The target is a MarR family transcriptional regulator, a DNA-binding protein from Micrococcales. Its binding site is mostly helical, mixing nonpolar side chains with several arginines, and includes a short strand and the loop that follows.

Target sequence: MSKDEAGRQPLERVEAPDAPTPRPGGYWYQGSGHAPSSVEVLNLLRRYRESERRMRSRTRESMSMGETDLLALRYVLRAQSAGELLRQRDLARELDISAASVSVLVDRLIRDGYVRRVPFPSDRRSVAIEPTISGDHEVRETLSEMHRRMLETVETLTEVERAAVAKFLSGLITSVD

The starting design is a 70-residue, three-helix minibinder: MSKAEEMFEEFVNVAKNDGDKSKKDMEEYMRIYLLIFDTELAESDEDFETAYKEFKKFEKLADEYIEKNS

Computed backbone of the complex, before any changes:
């Protein structure tokens, strides 16, 4: 029989102070003094993965970009860097998507100010895609801050705590390899 | 050449080829390249310290370029 207890409740994101220090009567977690259960640890891992996924999605959304949109822009920028003109059909081939799909994608990038269509000089049936200069600056602060905070979080741990986290994460990596 | 230096060289070439060189324009290209580079580093086999140093190196190079050329 499965347990009647609700051992799989979602955990709140921890607003922890600095890493616990060995002090008389101190806490390891948010004022309770309770060590988390095995299930609570696994729920935190799940919540971290979801939070990280949402953060990257929000970063792209603040630039009005899906994953394929960003890859498309990457190809457009590489061509521009090389002094070459990238055809829309070449972009469709690189992305492995249909002509209809790349047309919708390019329409979206144009609407959001990232590219423009230009005629291809030697083939009037072809259009080429060039980058434009338009958009908002807010993404830079988010990306730089995220990296810094991840490092700071790890550095608040003691050596013993980092060793425990490393053992746990290494075990998980091995279990799915 | 490091990943940051390769990305920076590309950024510079794009900025030069655009013909419009205002500080605002270069900062827009830098913003796009920051997102691209973060994504590529996250998908790479680089460890966190190397990826972090490469990202900060690109950011510094691009900032310096923009200051000198705006």
């Amino acid at each position: 029989m499965s347990k009647d207890e609700a051992g799989r409740q979602p955990l709140e994101r921890v607003e922890a102070p600095d890493a616990p220090t060995p002090r008389p009567g101190g806490y390891w977690y948010q004022g309770s003094g309770h060590a988390p259960s095995s299930v609570e640890v696994l729920n935190l891992l799940r919540r971290y993965r979801e939070s990280e996924r949402r953060m990257r999605s929000r970063t792209r959304e603040s630039m009005s970009m899906g994953e394929t949109d960003l890859l498309a822009l990457r190809y457009v920028l590489r061509a521009q860097s090389a002094g070459e003109l990238l055809r829309q059909r070449d972009l469709a081939r690189e992305l492995d998507i249909s002509a209809a799909s790349v047309s919708v994608l390019v329409d979206r990038l144009i609407r959001d100010g990232y590219v423009r269509r230009v005629p291809f000089p030697s083939d009037r049936r072809s259009v080429a895609i060039e980058p434009t200069i338009s958009g908002d600056h807010e993404v830079r602060e988010t990306l730089s801050e995220m990296h810094r905070r991840m490092l700071e979080t790890v550095e608040t741990l003691t050596e013993v705590e980092r060793a425990a986290v490393a053992k746990f994460l290494s075990g998980l990596i091995t279990s799915v390899d | 050449m490091s990943k940051a230096e390769e990305m920076f060289e590309e950024f510079v070439n794009v900025a030069k080829n655009d013909g419009d060189k205002s500080k605002k324009d270069m900062e827009e290209y830098m913003r796009i390249y920051l997102l691209i580079f973060d994504t590529e580093l996250a998908e790479s086999d680089e460890d966190f310290e190397t990826a972090y140093k490469e990202f900060k190196k690109f950011e510094k190079l691009a900032d310096e370029y923009i200051e000198k050329n705006s």

All structures and binding outcomes here are computed predictions, not measurements.

## Positions 14 and 42

Binder Val14, in helix 1, rests against target Leu77, Gln80 and Ser81, while binder Ala42 grazes target Arg56. What follows from tyrosine in place of Val14 and tryptophan in place of Ala42?

The pair is predicted to weaken binding and is dropped. No reliable pose emerges. The larger rings may crowd the interface, but neither can be blamed individually.

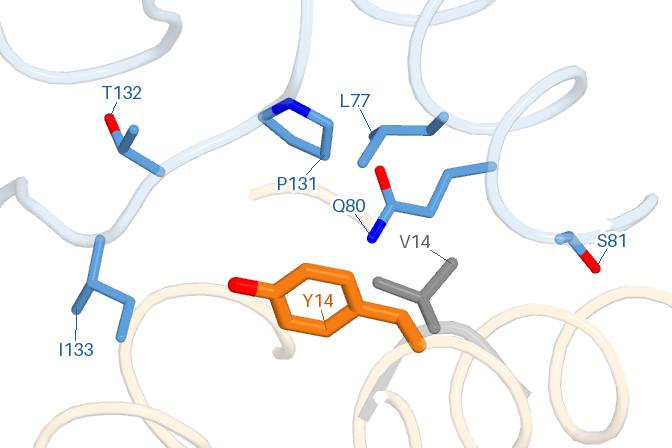
Tyrosine (orange) in place of binder Val14 (gray), with target Leu77, Gln80 and Ser81 (blue). Only one of the repeated predictions is pictured each time, with dashes for its possible hydrogen bonds; only those that persist from model to model count as bonds in the text.

## Position 18

Binder Asp18 only brushes target Gln80 and Ile133. How does isoleucine in place of Asp18 fare?

It is predicted to be neutral and is not kept. Isoleucine meets target Gln80 and Pro131, but binder Tyr29 loses that proline, so gains and losses may cancel.

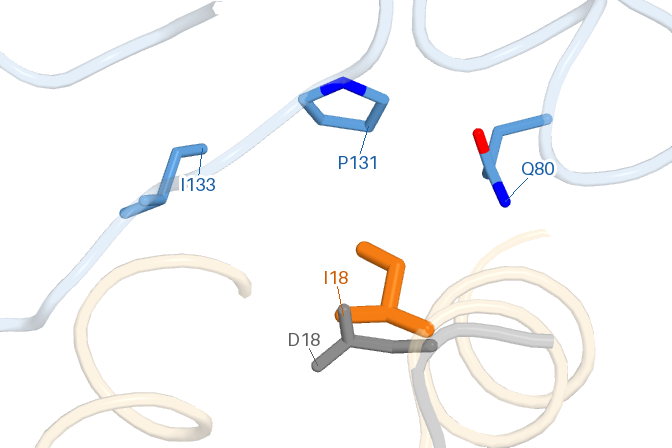
Isoleucine in place of binder Asp18, with target Gln80, Pro131 and Ile133.

## Positions 25 and 28

In helix 2, binder Asp25 and Glu28 both touch target Ile133, and the glutamate also reaches target Gly135 and His137. What about glycine in place of Asp25 and serine in place of Glu28?

Predicted affinity is about the same, so the starting design remains the current lead. Glycine makes no lasting contact, while serine keeps Ile133 and hydrogen-bonds to the Gly135 backbone, perhaps compensating.

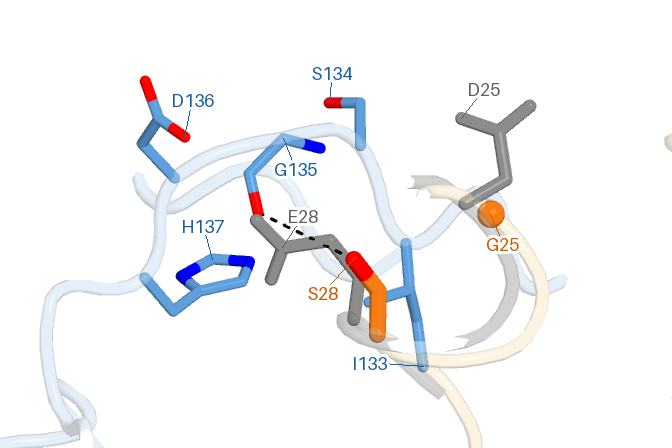
Glycine in place of binder Asp25 and serine in place of Glu28, with target Ile133 through His137.

## Positions 24 and 56

Binder Lys24 has no regular partner, and binder Lys56 skims target Ser144. Do threonine in place of Lys24 and leucine in place of Lys56 matter?

They are predicted to leave binding essentially unchanged and are set aside. Neither new residue stays in contact with the target, which probably explains the result.

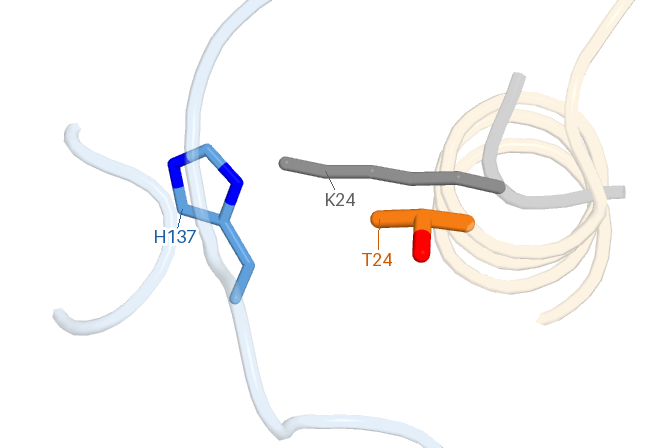
Threonine in place of binder Lys24, with target His137.

## Position 32

Binder Ile32, midway along helix 2, lies against target Leu73 and Tyr114. What does tyrosine in place of Ile32 do?

The mutation is predicted to be neutral, and isoleucine stays. The ring adds contacts with target Met63, Leu77 and Ile133, plus a hydrogen bond to the Thr132 backbone. The contacts do not explain why these bring no advantage.

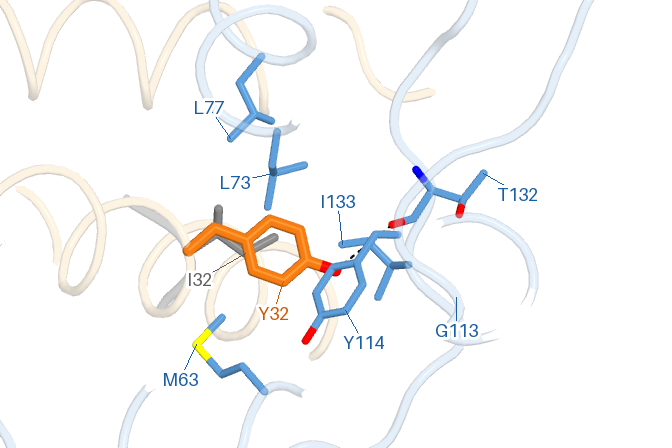
Tyrosine in place of binder Ile32, with target Met63, Leu73, Leu77, Tyr114 and Thr132.

## Position 27

Binder Glu27, also in helix 2, makes no persistent target contact. What happens with tyrosine in place of Glu27?

This variant is predicted to bind more weakly and is discarded. Its pose is uncertain, so the cause is unclear. Losing a charged, helix-friendly residue might affect the binder itself.

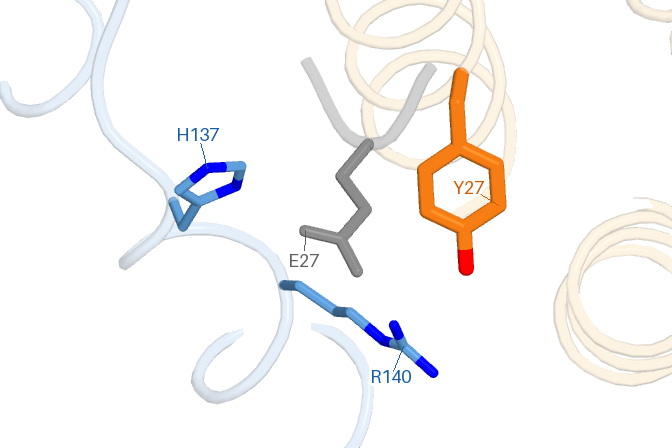
Tyrosine in place of binder Glu27, overlaid on the earlier design's pose, with target His137 and Arg140.

## Position 17

Binder Asn17, late in helix 1, hydrogen-bonds to the backbone of target Gln80. How does glutamate in place of Asn17 compare?

Predicted affinity holds steady, and the current lead stands. Glutamate loses the bond and scarcely reaches Gln80, suggesting that this bond contributes little.

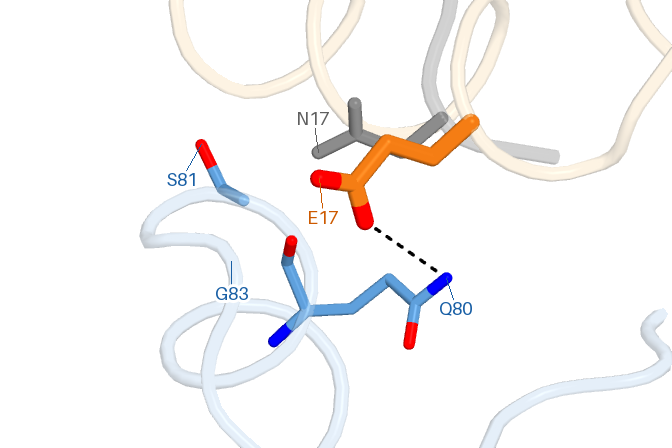
Glutamate in place of binder Asn17, with target Gln80, Ser81 and Gly83.

## Position 31

Binder Arg31, in helix 2, leans on target Val139. What is the effect of glutamine in place of Arg31?

It is predicted to strengthen binding, and the variant becomes the current lead. Glutamine hydrogen-bonds to the backbone of target Val139 and Arg140. Its neutral amide probably suits those backbone groups while removing a positive charge near Arg140.

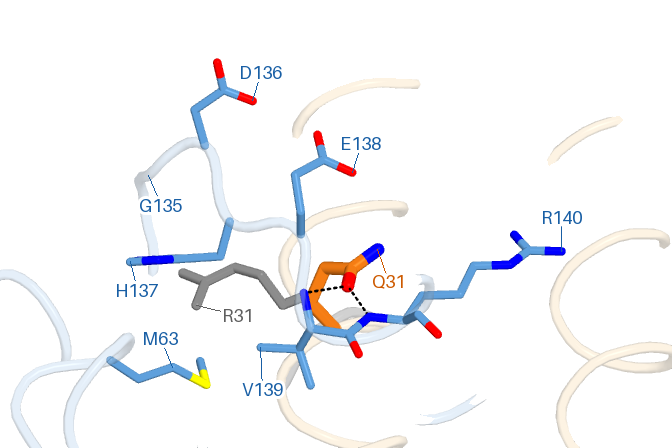
Glutamine in place of binder Arg31, with target His137, Val139 and Arg140.

## Positions 34 and 36

In helix 2, binder Leu34 contacts target Arg140, and binder Ile36 contacts target Leu70 and Arg74. What comes of phenylalanine in place of Leu34 and methionine in place of Ile36?

Predicted affinity is far lower, so both are dropped. The binder cannot be placed with confidence. Both replacements are nonpolar, which suggests that shape matters at one or both positions.

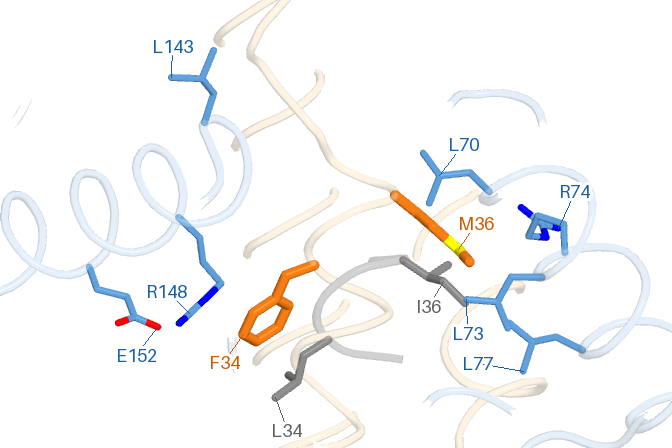
Phenylalanine in place of binder Leu34 and methionine in place of Ile36, with target Leu70, Arg74 and Leu143.

## Positions 13 and 39

Binder Asn13 hydrogen-bonds to target Ser81, and binder Thr39 lightly touches target Leu70. How do glutamine in place of Asn13 and leucine in place of Thr39 perform?

Together they are predicted to be deleterious and are not kept. Glutamine touches Ser81 without the hydrogen bond, and leucine finds no stable partner. Either the lost bond or an exposed nonpolar side chain could be responsible.

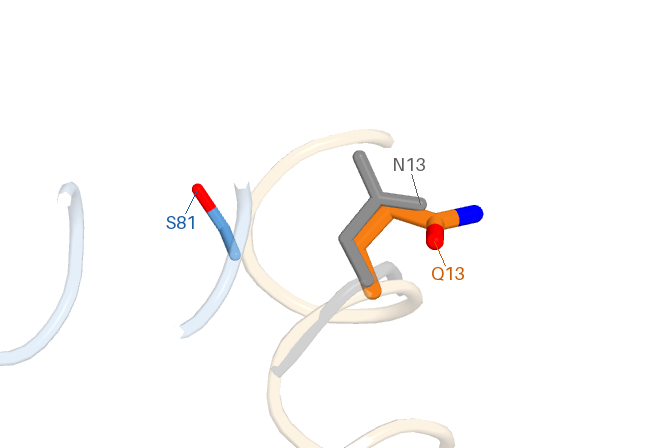
Glutamine in place of binder Asn13, with target Ser81.

## Positions 18 and 28

In the current lead, Asp18 grazes target Gln80, while binder Glu28 touches target Ile133 and Gly135 and hydrogen-bonds to the His137 backbone. What about lysine in place of Asp18 with serine in place of Glu28?

The variant is predicted to bind more tightly, and both mutations carry forward. Lysine lies along target Gln80 and hydrogen-bonds to the backbone of Pro131, while serine bonds to that of Gly135. Serine also appears in an earlier neutral pair, which hints at lysine, but neither is tested alone.

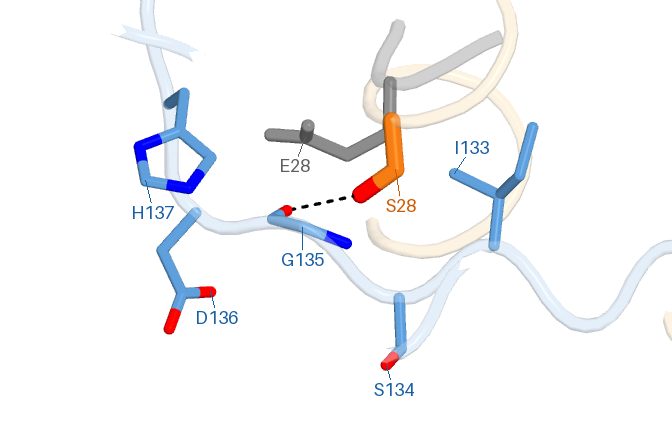
Serine in place of binder Glu28, with target Ile133, Gly135 and His137.

## Positions 25 and 39

Binder Asp25 and Thr39 make only glancing contact with target Ile133 and Leu70, respectively. What results from asparagine in place of Asp25 and glutamate in place of Thr39?

Predicted affinity is higher, making this the current lead. Asparagine still just brushes Ile133, whereas glutamate forms a salt bridge with target Arg60. That charge pair is the likelier cause, though the two mutations are not separated.

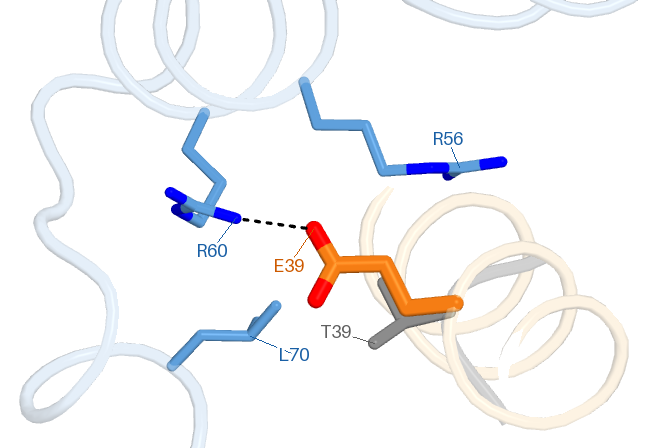
Glutamate in place of binder Thr39, with target Arg56, Arg60 and Leu70.

## Position 20

Binder Asp20, in the loop after helix 1, now has no consistent target contact. Does isoleucine in place of Asp20 change anything?

It is predicted to be beneficial and joins the current lead. Isoleucine has no consistent contact either, but binder Tyr29 gains a hydrogen bond to the backbone of target Ile133. The effect may be indirect, through the shape of the binder's loop.

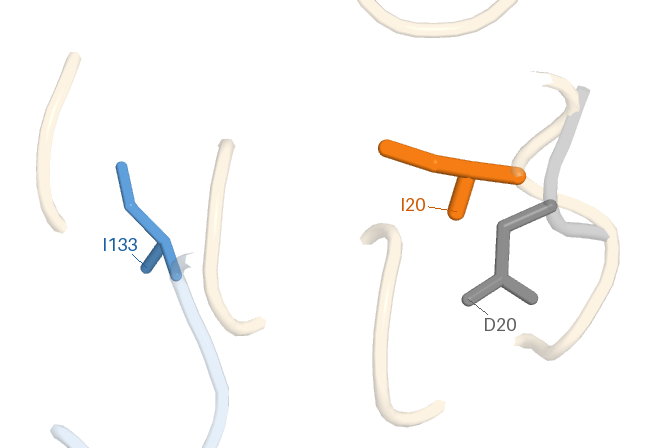
Isoleucine in place of binder Asp20, with target Ile133.

## Position 10

Binder Glu10, in helix 1, forms a salt bridge with target Arg74 and touches target Ser81. How does arginine in place of Glu10 fare?

It is predicted to weaken binding greatly, so glutamate stays. The new arginine loses the bridge and sits near target Arg78, where like charges probably repel. A new bridge from binder Glu43 to target Arg74 apparently cannot compensate.

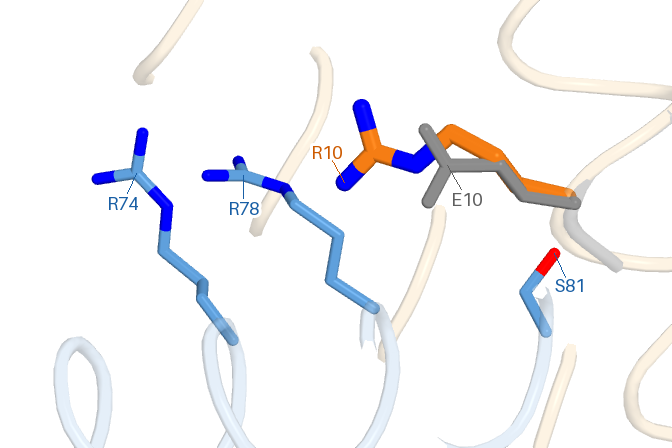
Arginine in place of binder Glu10, with target Arg74, Arg78 and Ser81.

## Position 38

Binder Asp38, in helix 2, has three target partners: a salt bridge to Arg56, a hydrogen bond to His147 and contact with Leu143. What does histidine in place of Asp38 do?

Predicted affinity is lower, and aspartate is retained. Histidine rests against target Leu143 and Met146 but loses both polar interactions. That loss is the likely cost, even though binder Glu39 and Glu43 now pair with target Arg56.

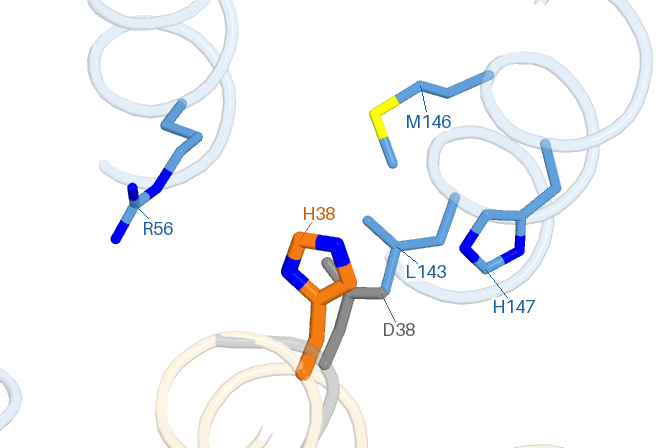
Histidine in place of binder Asp38, with target Arg56, Leu143, Met146 and His147.

## What the target wants

The best design has lysine in place of Asp18, isoleucine in place of Asp20, asparagine in place of Asp25, serine in place of Glu28, glutamine in place of Arg31 and glutamate in place of Thr39. It is predicted to bind far more tightly than the starting design, with a confidently modelled interface.

Final sequence: MSKAEEMFEEFVNVAKNKGIKSKKNMESYMQIYLLIFDEELAESDEDFETAYKEFKKFEKLADEYIEKNS

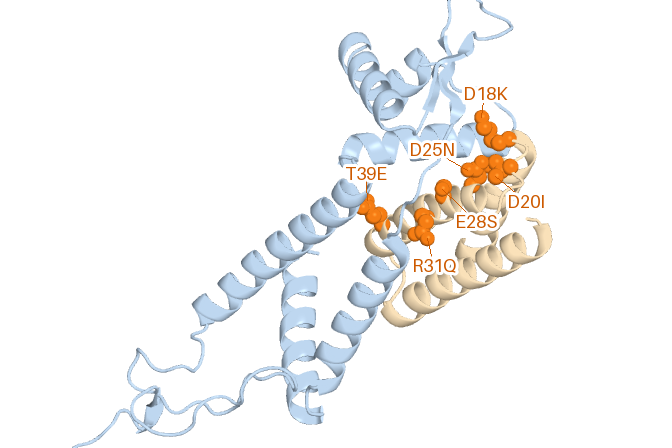
The final complex, with the target pale blue, the binder pale orange and side chains that differ from the start as orange spheres.

The predictions favor acids facing the target's arginines: binder Glu10 and Glu40 at Arg74, Asp38 at Arg56, Glu39 at Arg60, and Glu59 and Asp63 at Arg140. Nonpolar packing comes from binder Val14, Ile32, Leu34, Leu35 and Ile36, supported by aromatic rings at positions 29, 33, 48, 52 and 55.

Along the target backbone from Pro131 to Arg140, the predictions favor hydrogen-bonding side chains: binder Lys18, Ser28, Tyr29 and Gln31. Away from direct contact, they prefer isoleucine to aspartate at binder position 20 and glutamate to tyrosine at 27. They disfavor arginine at binder position 10, histidine at 38, and the bulkier or reshaped pairs tried at 14 and 42, 34 and 36, and 13 and 39.